# Side-chain replacements in a minibinder against a Streptomyces Knr4/Smi1-like protein

The binder covered a mixed surface of loops, strands and short helical segments on a Knr4/Smi1-like domain-containing protein from Streptomyces. This surface offered acidic side chains, histidines and exposed backbone for polar pairing, along with small nonpolar patches. The binder had 65 residues and two helices.

Target sequence: MTKALRAADQVISLLRDNEDLAHHGTGCPPEMIARAEAEMALAFPPSYRRLIKEFGTWEVPPTEFLGLYRTPAGGEDLLGTPAHTREDRAALGLPQHFMVVMHDDVWGVVVLDTSQPDEDGEYPVFAWNPGVPHGGLMEKIADSYGEFALAECRQNLS

Starting binder sequence: MKEIKILYRYVRRKYRKFPRSLILTANKNNLDEKETEFIEKFLYFILKILFFKKVYEIFEKYKKK

Backbone model:
């Protein structure tokens, strides 16, 4: 099991042990995840896939993870990362190889750079700011989504 | 009328933002899919009413000109 997947499993345990403070959906079936990847023309990394499968969309306040979800009245519309990535591509010039996983008051837009897969298929996590030259300022936050999520959960639940 | 188009874009954005809170709240309160759908449709109905109320107010301002 990779470092990122171990981190994702720890996030799952932390949320399950702290459901009074942390909130989450019911998760995504495999076909929904495959549709989202096809719609975005991107492959999701294993740790992101693990967490959206378990929770869909989720949060440990004040940190909110977009994730992937639908609503009953929304039909087949994929919300969260696919919707926000599409919007940011159109409105802010987000590069096509970024997938948006969070909008944050401090970091701005948090993305995974899918052009830089590691040996486990994980992508680095960056802060992206459309207001800065050269496609925005890119501060590296973490080596993987799972590790990023774990760090945020530990900070907010401690 | 630019105000109506701006208002429409704002309301469309809000349609996207509240659904996440709905899903989280529904799961926390163990609402089934039908209960969640009813609440979702009711909230969209309320947003639609508020949108048309605001559009009417904009039209009343233009009638005075």
């Amino acid at each position: 099991m990779t470092k990122a997947l171990r981190a994702a499993d720890q996030v799952i345990s932390l949320l399950r042990d702290n459901e009074d403070l942390a909130h989450h959906g019911t998760g995504c079936p495999p076909e929904m995840i495959a549709r989202a990847e096809a719609e975005m023309a991107l492959a999701f990394p294993p740790s992101y896939r693990r967490l959206i499968k378990e929770f869909g969309t989720w949060e440990v306040p004040p940190t909110e993870f977009l994730g992937l979800y639908r609503t009953p009245a929304g039909g087949e519309d994929l919300l969260g990362t696919p919707a926000h990535t599409r919007e940011d591509r159109a409105a802010l010039g987000l590069p096509q190889h970024f997938m948006v996983v969070m909008h944050d008051d401090v970091w701005g837009v948090v993305v995974l750079d899918t052009s830089q897969p590691d040996e486990d298929g994980e992508y680095p996590v960056f802060a992206w700011n459309p207001g800065v030259p050269h496609g925005g300022l890119m501060e590296k936050i973490a080596d993987s989504y799972g590790e990023f999520a774990l760090a945020e959960c530990r900070q907010n639940l401690s | 009328m630019k105000e109506i188009k701006i208002l429409y874009r704002y309301v469309r954005r809000k349609y996207r933002k509240f659904p996440r809170s709905l899903i989280l709240t529904a799961n926390k309160n163990n609402l089934d899919e039908k209960e969640t759908e009813f609440i979702e449709k009711f909230l969209y109905f309320i947003l639609k009413i508020l949108f048309f109320k605001k559009v009417y107010e904009i039209f009343e301002k233009y009638k005075k000109k």

In the starting model, the binder's first helix ran past target residues His23 to Thr26, Thr57 to Glu59, Glu64, Tyr69 and Glu87. Its second helix lay over the target's Thr71, Pro72 and Ala73. Each variant was made from, and compared with, the best design up to that point, called the reference. All structures and effects on binding were computed, and none was checked by experiment.

## 1. E33F

The predicted effect of E33F was negative. In the reference, binder Glu33 rested against target Pro72 from the second helix. An aromatic ring can pair well with proline, but the phenylalanine variant could not be placed reliably on the target, so its contacts offered no explanation. The starting design remained the reference.

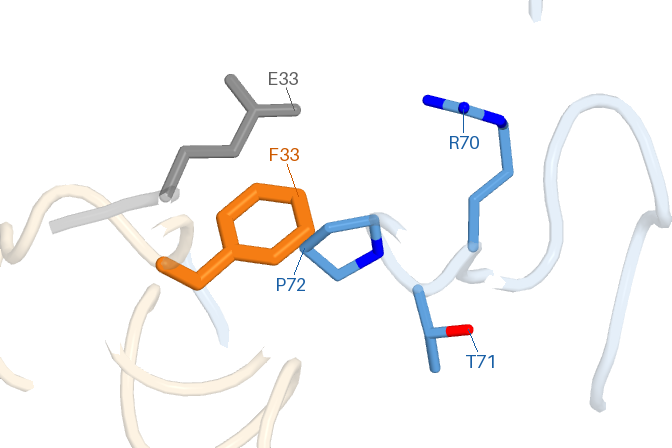
E33F near target Arg70, Thr71 and Pro72, with the variant laid onto the earlier design's pose, the old side chain gray, the new one orange and target residues blue. Dashes in these pictures mark polar contacts in a single prediction; only those that persist from model to model count as bonds in the text.

## 2. R16S and K41S

Together, R16S and K41S were disfavored by the calculation. Binder Arg16 had formed a salt bridge with target Glu87, and binder Lys41 had touched target Ala73. Neither serine kept a consistent contact, and binder Glu37 also lost its contact with Ala73. Serine was probably too short to span these gaps, although the cost could not be divided between the two replacements. Both were dropped.

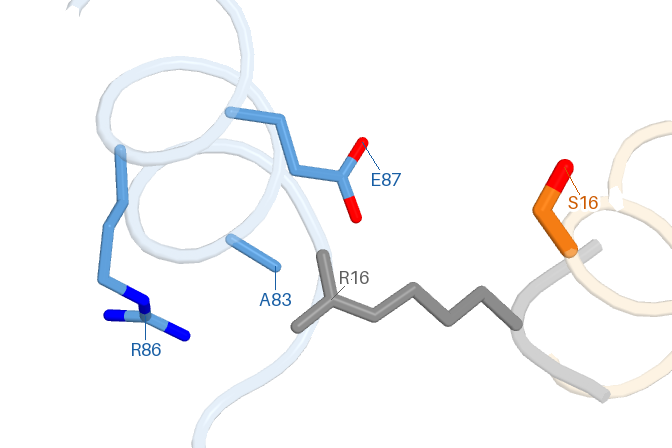
R16S beside target Ala83, Arg86 and Glu87.

## 3. T36R and E40N

T36R with E40N had a strongly negative predicted effect. Binder Thr36 had sat against target Pro72, while binder Glu40 had hydrogen-bonded to target Thr71 and the backbone of Ala73. The variant had no dependable modeled position. Asparagine's shorter, neutral side chain may have missed those partners, or arginine may have crowded the proline. The reference stood.

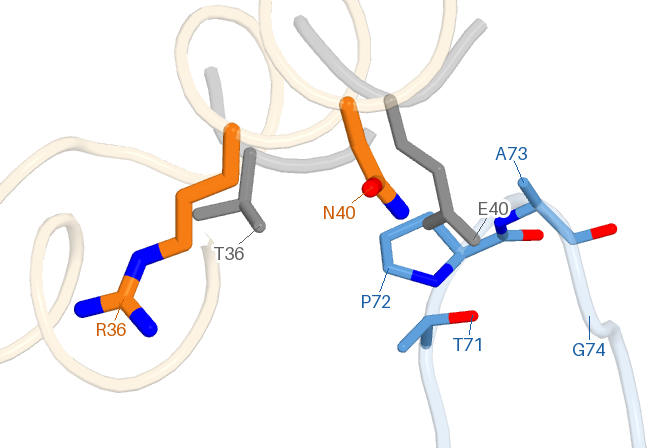
E40N and T36R near target Thr71, Pro72, Ala73 and Gly74.

## 4. P19Q

The calculation strongly favored P19Q. Binder residue 19, in the first helix, only grazed target Tyr69, Thr71 and Leu79, whether it was proline or glutamine. The gains appeared further along the binder, where Arg12 formed a salt bridge with target Glu87 and Arg13 hydrogen-bonded to target His103.

Proline lacks the backbone NH needed for regular helical hydrogen bonding, so its removal plausibly let the helix settle and present these arginines better. This variant became the reference.

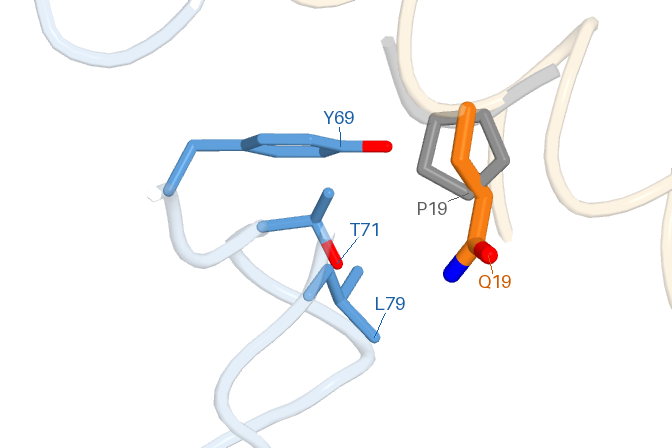
P19Q beside target Tyr69, Thr71 and Leu79.

## 5. E37P and K41R

For E37P combined with K41R, the predicted effect was strongly negative. Binder Glu37 had lain against target Pro72 and Ala73, and binder Lys41 against Ala73, but the variant yielded no trustworthy arrangement on the target. A proline disrupting the second helix seemed a likelier cause than the conservative change to arginine, though the two were not separated. Neither was kept.

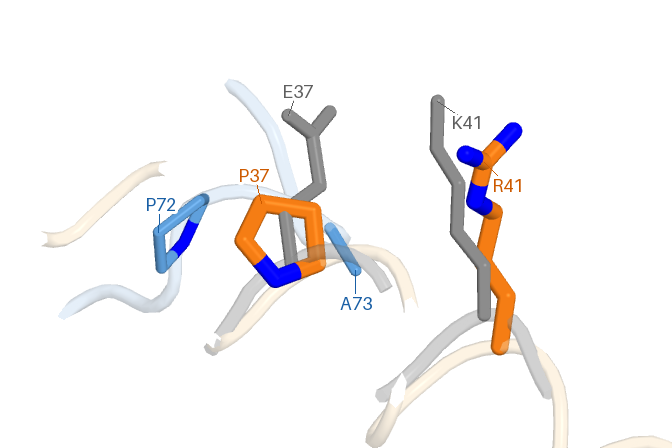
E37P and K41R next to target Pro72 and Ala73.

## 6. R12Y and L24S

R12Y and L24S together left predicted binding about the same. At binder position 12, tyrosine replaced the salt bridge to target Glu87 with a hydrogen bond. At binder position 24, serine still touched target His23 and His24, but gave up leucine's packing against Thr57 and Glu59 and hydrogen-bonded to Glu59 instead.

Nearby, binder Lys17, Arg20 and Ile23 gained contacts with target Glu64, Glu59 and Thr57, respectively, while Arg20 lost its bond to the target's Phe65 backbone. Gains and losses may have balanced, and the reference was retained.

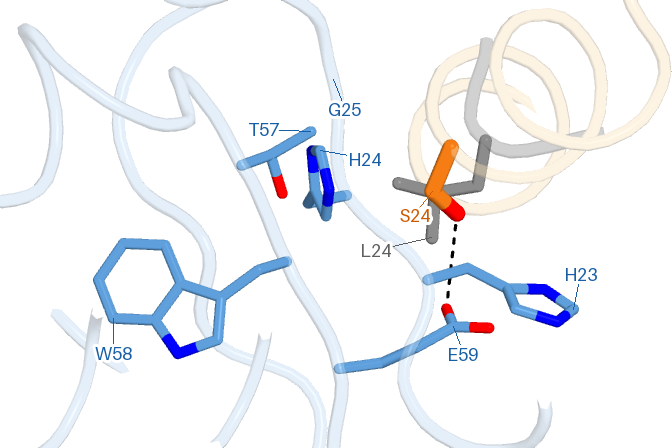
L24S among target His23, His24, Gly25, Thr57, Trp58 and Glu59.

## 7. E37L

The calculation was essentially indifferent to E37L. Leucine at binder position 37 touched target Pro72 and Ala73, as glutamate had, while binder Lys41 lost contact with Ala73. This suggested that the position supplied simple packing, for which a charge was unnecessary. The replacement was not carried forward.

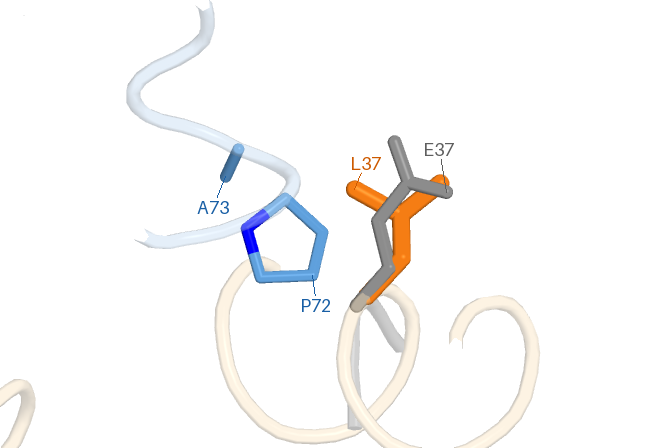
E37L against target Pro72 and Ala73.

## 8. R9Y and R20H

The predicted effect of R9Y with R20H was positive. Binder Arg9 had touched only target Ala91. Tyrosine lay against Asp88, Ala91 and Leu92 and hydrogen-bonded to Asp88, its ring and hydroxyl apparently suiting a helical patch with both nonpolar and acidic groups.

At binder position 20, histidine gave up arginine's salt bridges to target Glu59 and Glu64 and its bond to the Trp58 backbone. It kept the hydrogen bonds to Thr57 and the Phe65 backbone, added packing against Trp58, and bonded to Tyr69 through its own backbone. Binder Leu24 also reached Trp58, while binder Asn27 lost a bond to the target's Gly25 backbone. Neither replacement could be credited alone, and both entered the new reference.

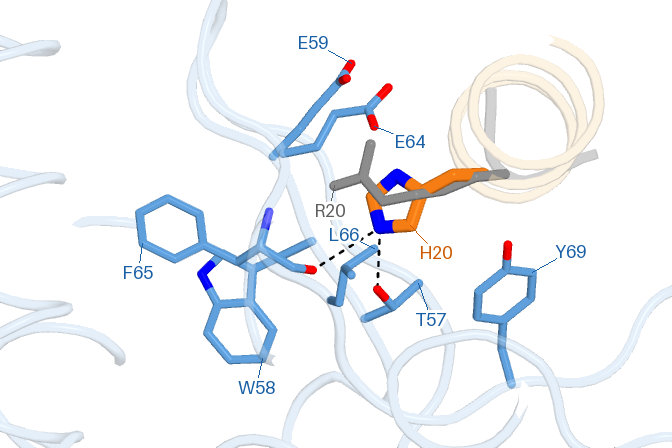
R20H surrounded by target Thr57, Trp58, Glu59, Glu64, Phe65 and Tyr69.

## 9. E37L

On the updated reference, E37L had a neutral predicted effect. Binder Leu37 again took over glutamate's contacts with target Pro72 and Ala73, this time with no losses elsewhere. A more hydrophobic side chain seemed to add nothing here, so glutamate stayed.

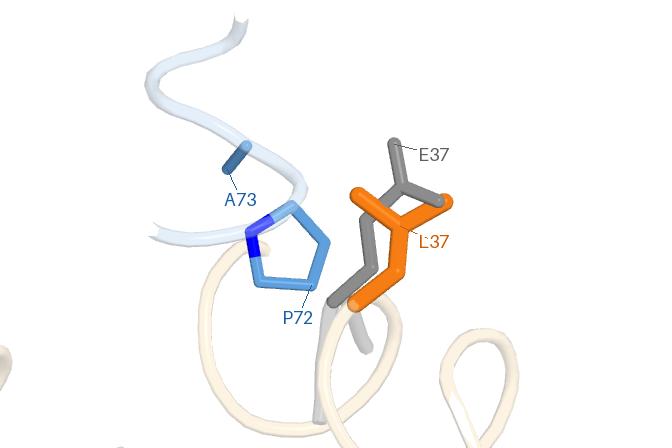
E37L alongside target Pro72 and Ala73.

## 10. E40K

E40K was strongly disfavored by the calculation. Binder Glu40 had nestled against target Thr71 and Ala73, hydrogen-bonding to the threonine and to the alanine's backbone. With lysine, the binder's placement became uncertain. A carboxylate can accept hydrogen bonds from a hydroxyl and a backbone NH, whereas lysine's charged amine only donates, which likely made it a poor match. Glu40 was kept.

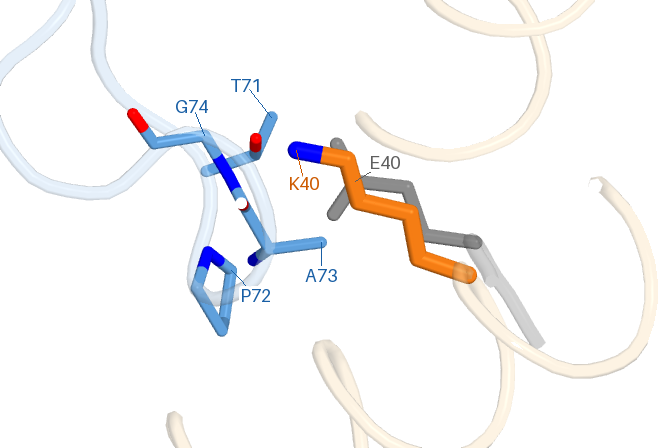
E40K near target Thr71, Pro72, Ala73 and Gly74, with the variant laid onto the earlier design's pose.

## 11. L24I and K41L

Pairing L24I with K41L made little predicted difference. Binder Ile24 met the same target residues as leucine had: His23, His24, Thr57, Trp58 and Glu59. Binder Leu41 preserved the contact with target Ala73, and binder Asn27 regained its bond to the target's Gly25 backbone. Both positions appeared to accept another aliphatic shape, but the reference did not change.

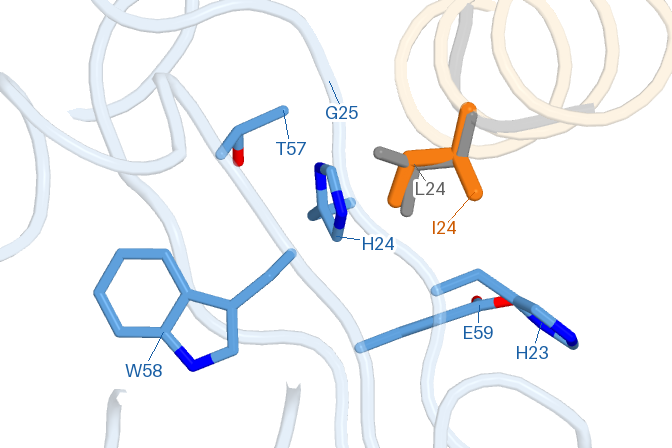
L24I beside target His23, His24, Thr57, Trp58 and Glu59.

## 12. R13Q and H20R

R13Q with H20R was neither favored nor disfavored by the calculation. Binder Gln13 hydrogen-bonded to target His84, Glu87 and His103, where arginine had engaged only His103. Binder Arg20 recovered the salt bridges to target Glu59 and Glu64 and the bond to the Trp58 backbone.

However, packing against Trp58 was lost at binder positions 20 and 24, as were position 20's backbone bond to Tyr69 and binder Lys28's packing against target His23. The added polar contacts brought no net predicted gain, and the variant was set aside.

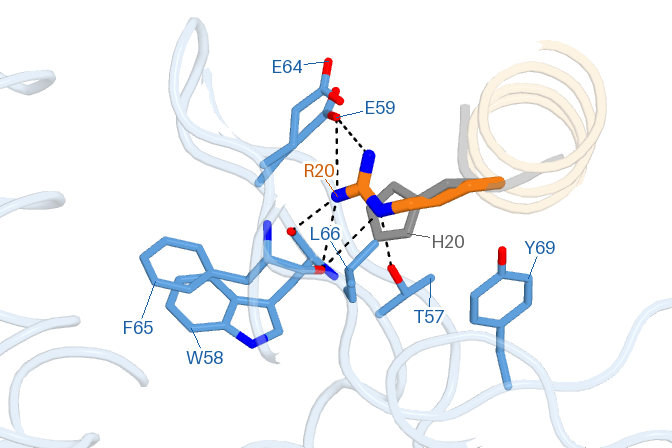
H20R among target Thr57, Trp58, Glu59, Glu64, Phe65 and Tyr69.

## 13. E40R

A large negative effect was predicted for E40R. Arginine at binder position 40 still touched target Ala73, but lost glutamate's hydrogen bonds and its contact with Thr71. The disturbance spread, with binder Ile23, Glu37 and Lys41 losing contact with target Thr71, Pro72 and Ala73, respectively. Binder Asn27's renewed bond to the target's Gly25 backbone did not compensate.

Taken with the lysine result, this suggested that the site needed an acceptor and tolerated long, positive donors poorly. The replacement was discarded.

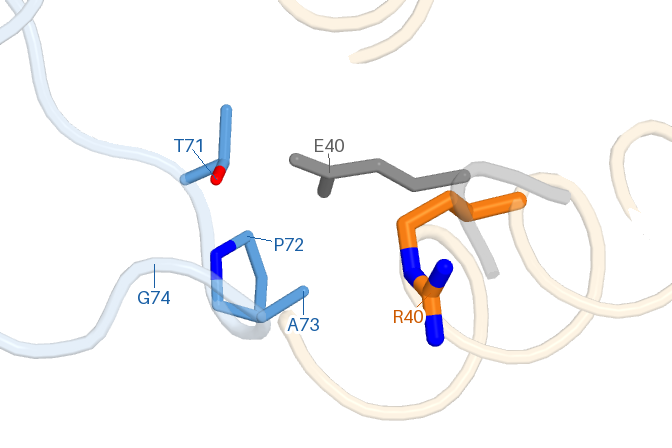
E40R facing target Thr71, Pro72, Ala73 and Gly74.

## 14. Y44I

Y44I produced no appreciable predicted change. Binder position 44, in the second helix, made no lasting target contact as either tyrosine or isoleucine. Binder Glu40 lost its bond to the target's Ala73 backbone, suggesting that this bond alone did not account for the glutamate's importance. Tyr44 remained in the reference.

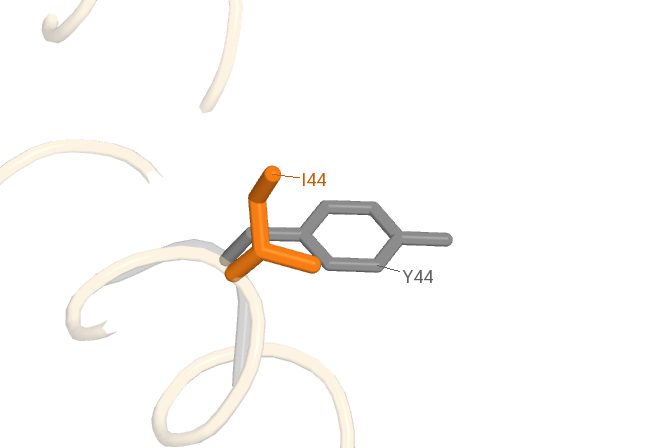
Y44I, with no target residue close enough to be drawn.

## 15. R13Q

On its own, R13Q was neutral in the calculation. Binder Gln13 kept arginine's hydrogen bond to target His103, lost the packing against it and added a bond to His84. A neutral polar side chain therefore seemed sufficient, though it was not adopted.

The result also implied that H20R had been roughly neutral in variant 12. That pointed indirectly to Tyr9 as the main source of the gain in variant 8.

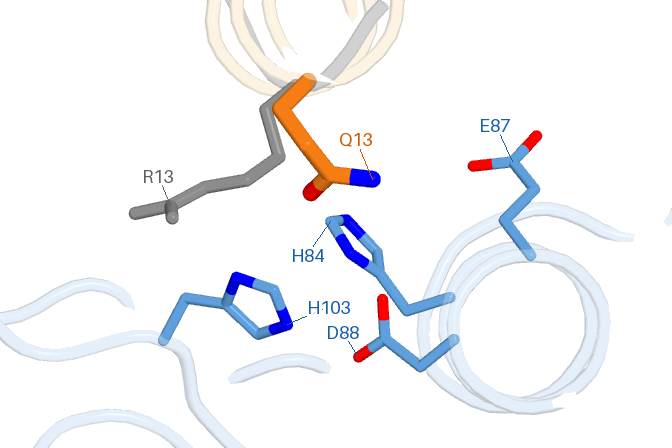
R13Q near target His84, Glu87, Asp88 and His103.

## 16. K64I

The predicted effect of K64I was negligible. Binder residue 64 lay at the end of the second helix, and neither lysine nor isoleucine engaged the target consistently. The added hydrophobic surface presumably had nothing to meet, and the lysine was retained.

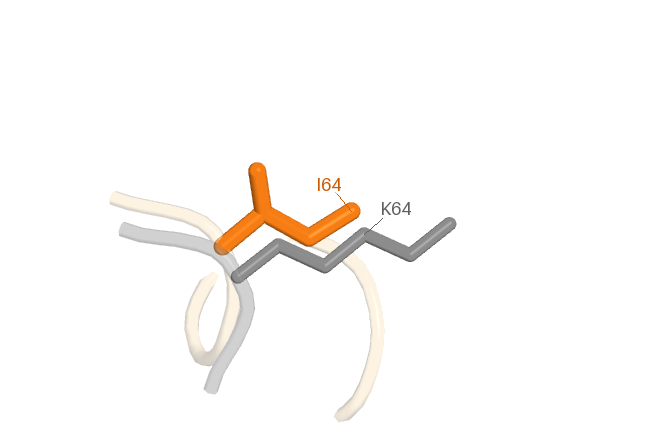
K64I, with no target residue near enough to appear.

## 17. H20I and E33F

The calculation strongly disfavored H20I with E33F. Binder Ile20 touched only target Tyr69, losing all of histidine's hydrogen bonds and its packing against Thr57, Trp58 and Glu64. Binder Phe33 sat against target Pro72, as glutamate had.

Isoleucine's lack of polar groups offered a plausible explanation, since histidine and arginine both formed hydrogen bonds here. However, E33F had been disfavored alone in the starting design and may have shared the cost. Neither replacement was kept.

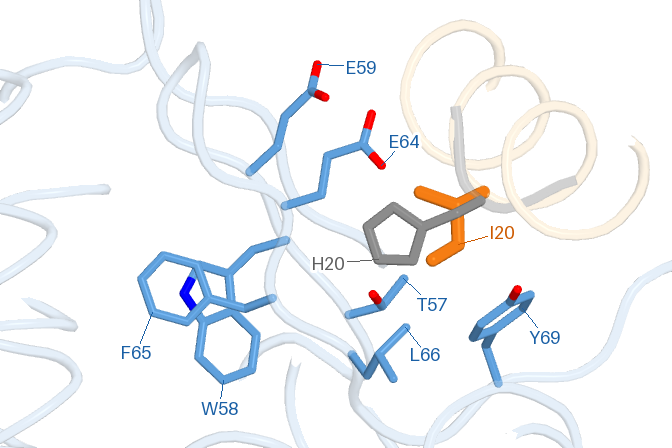
H20I near target Thr57, Trp58, Glu59, Glu64, Phe65 and Tyr69.

## 18. L24I and E33D

With L24I and E33D, predicted binding stayed about level. Binder Ile24 again reproduced leucine's contacts, binder Asp33 maintained the contact with target Pro72, and binder Asn27 bonded to the target's Gly25 backbone once more. Position 33 appeared to tolerate a shorter acidic residue, and the reference was left unchanged.

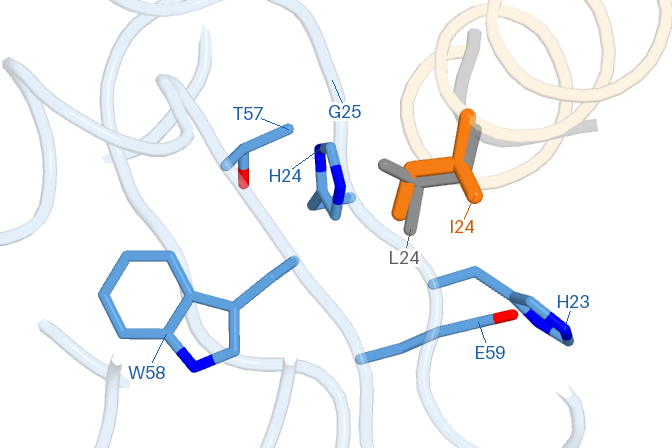
L24I next to target His23, His24, Gly25, Thr57, Trp58 and Glu59.

## The resulting design and the target's preferences

The best design was variant 8, carrying R9Y, P19Q and R20H. The calculation strongly favored it over the start, and its interface was modeled with confidence.

Final binder sequence: MKEIKILYYYVRRKYRKFQHSLILTANKNNLDEKETEFIEKFLYFILKILFFKKVYEIFEKYKKK

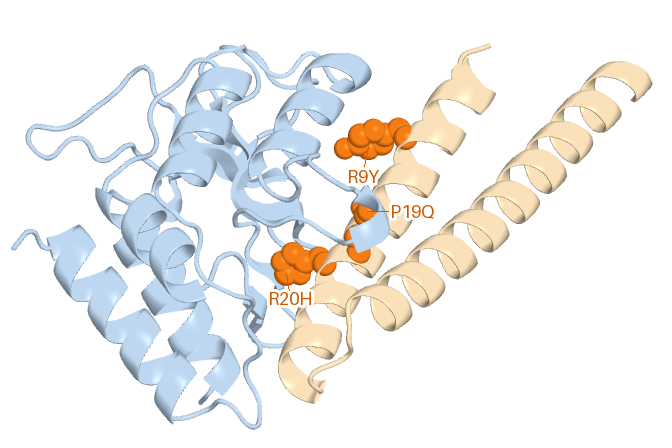
The whole final complex, with the target pale blue, the binder pale orange and the side chains that differ from the start as orange spheres.

Along the binder's first helix, the predictions favored glutamine over proline at position 19 and, by inference, tyrosine at position 9 against target Asp88, Ala91 and Leu92. They supported hydrogen-bonding side chains at positions 12 and 13, facing target Glu87 and His103, and were consistent with keeping Arg16 for its salt bridge to Glu87. Position 20 suited histidine or arginine, both able to bond to target Thr57 and nearby backbone. Position 24 was more permissive, accepting leucine, isoleucine or, alongside R12Y, serine.

On the second helix, the clearest predicted preference was for glutamate at position 40, facing target Thr71 and Ala73. Around it, the calculation accepted an acidic residue at 33, glutamate or leucine at 37, and lysine or leucine at 41. The predictions argued against a positive side chain at 40, phenylalanine at 33 and proline within the helices. Less certainly, because they came from paired replacements, they also argued against isoleucine at 20, serines at 16 and 41, and arginine at 36 with asparagine at 40.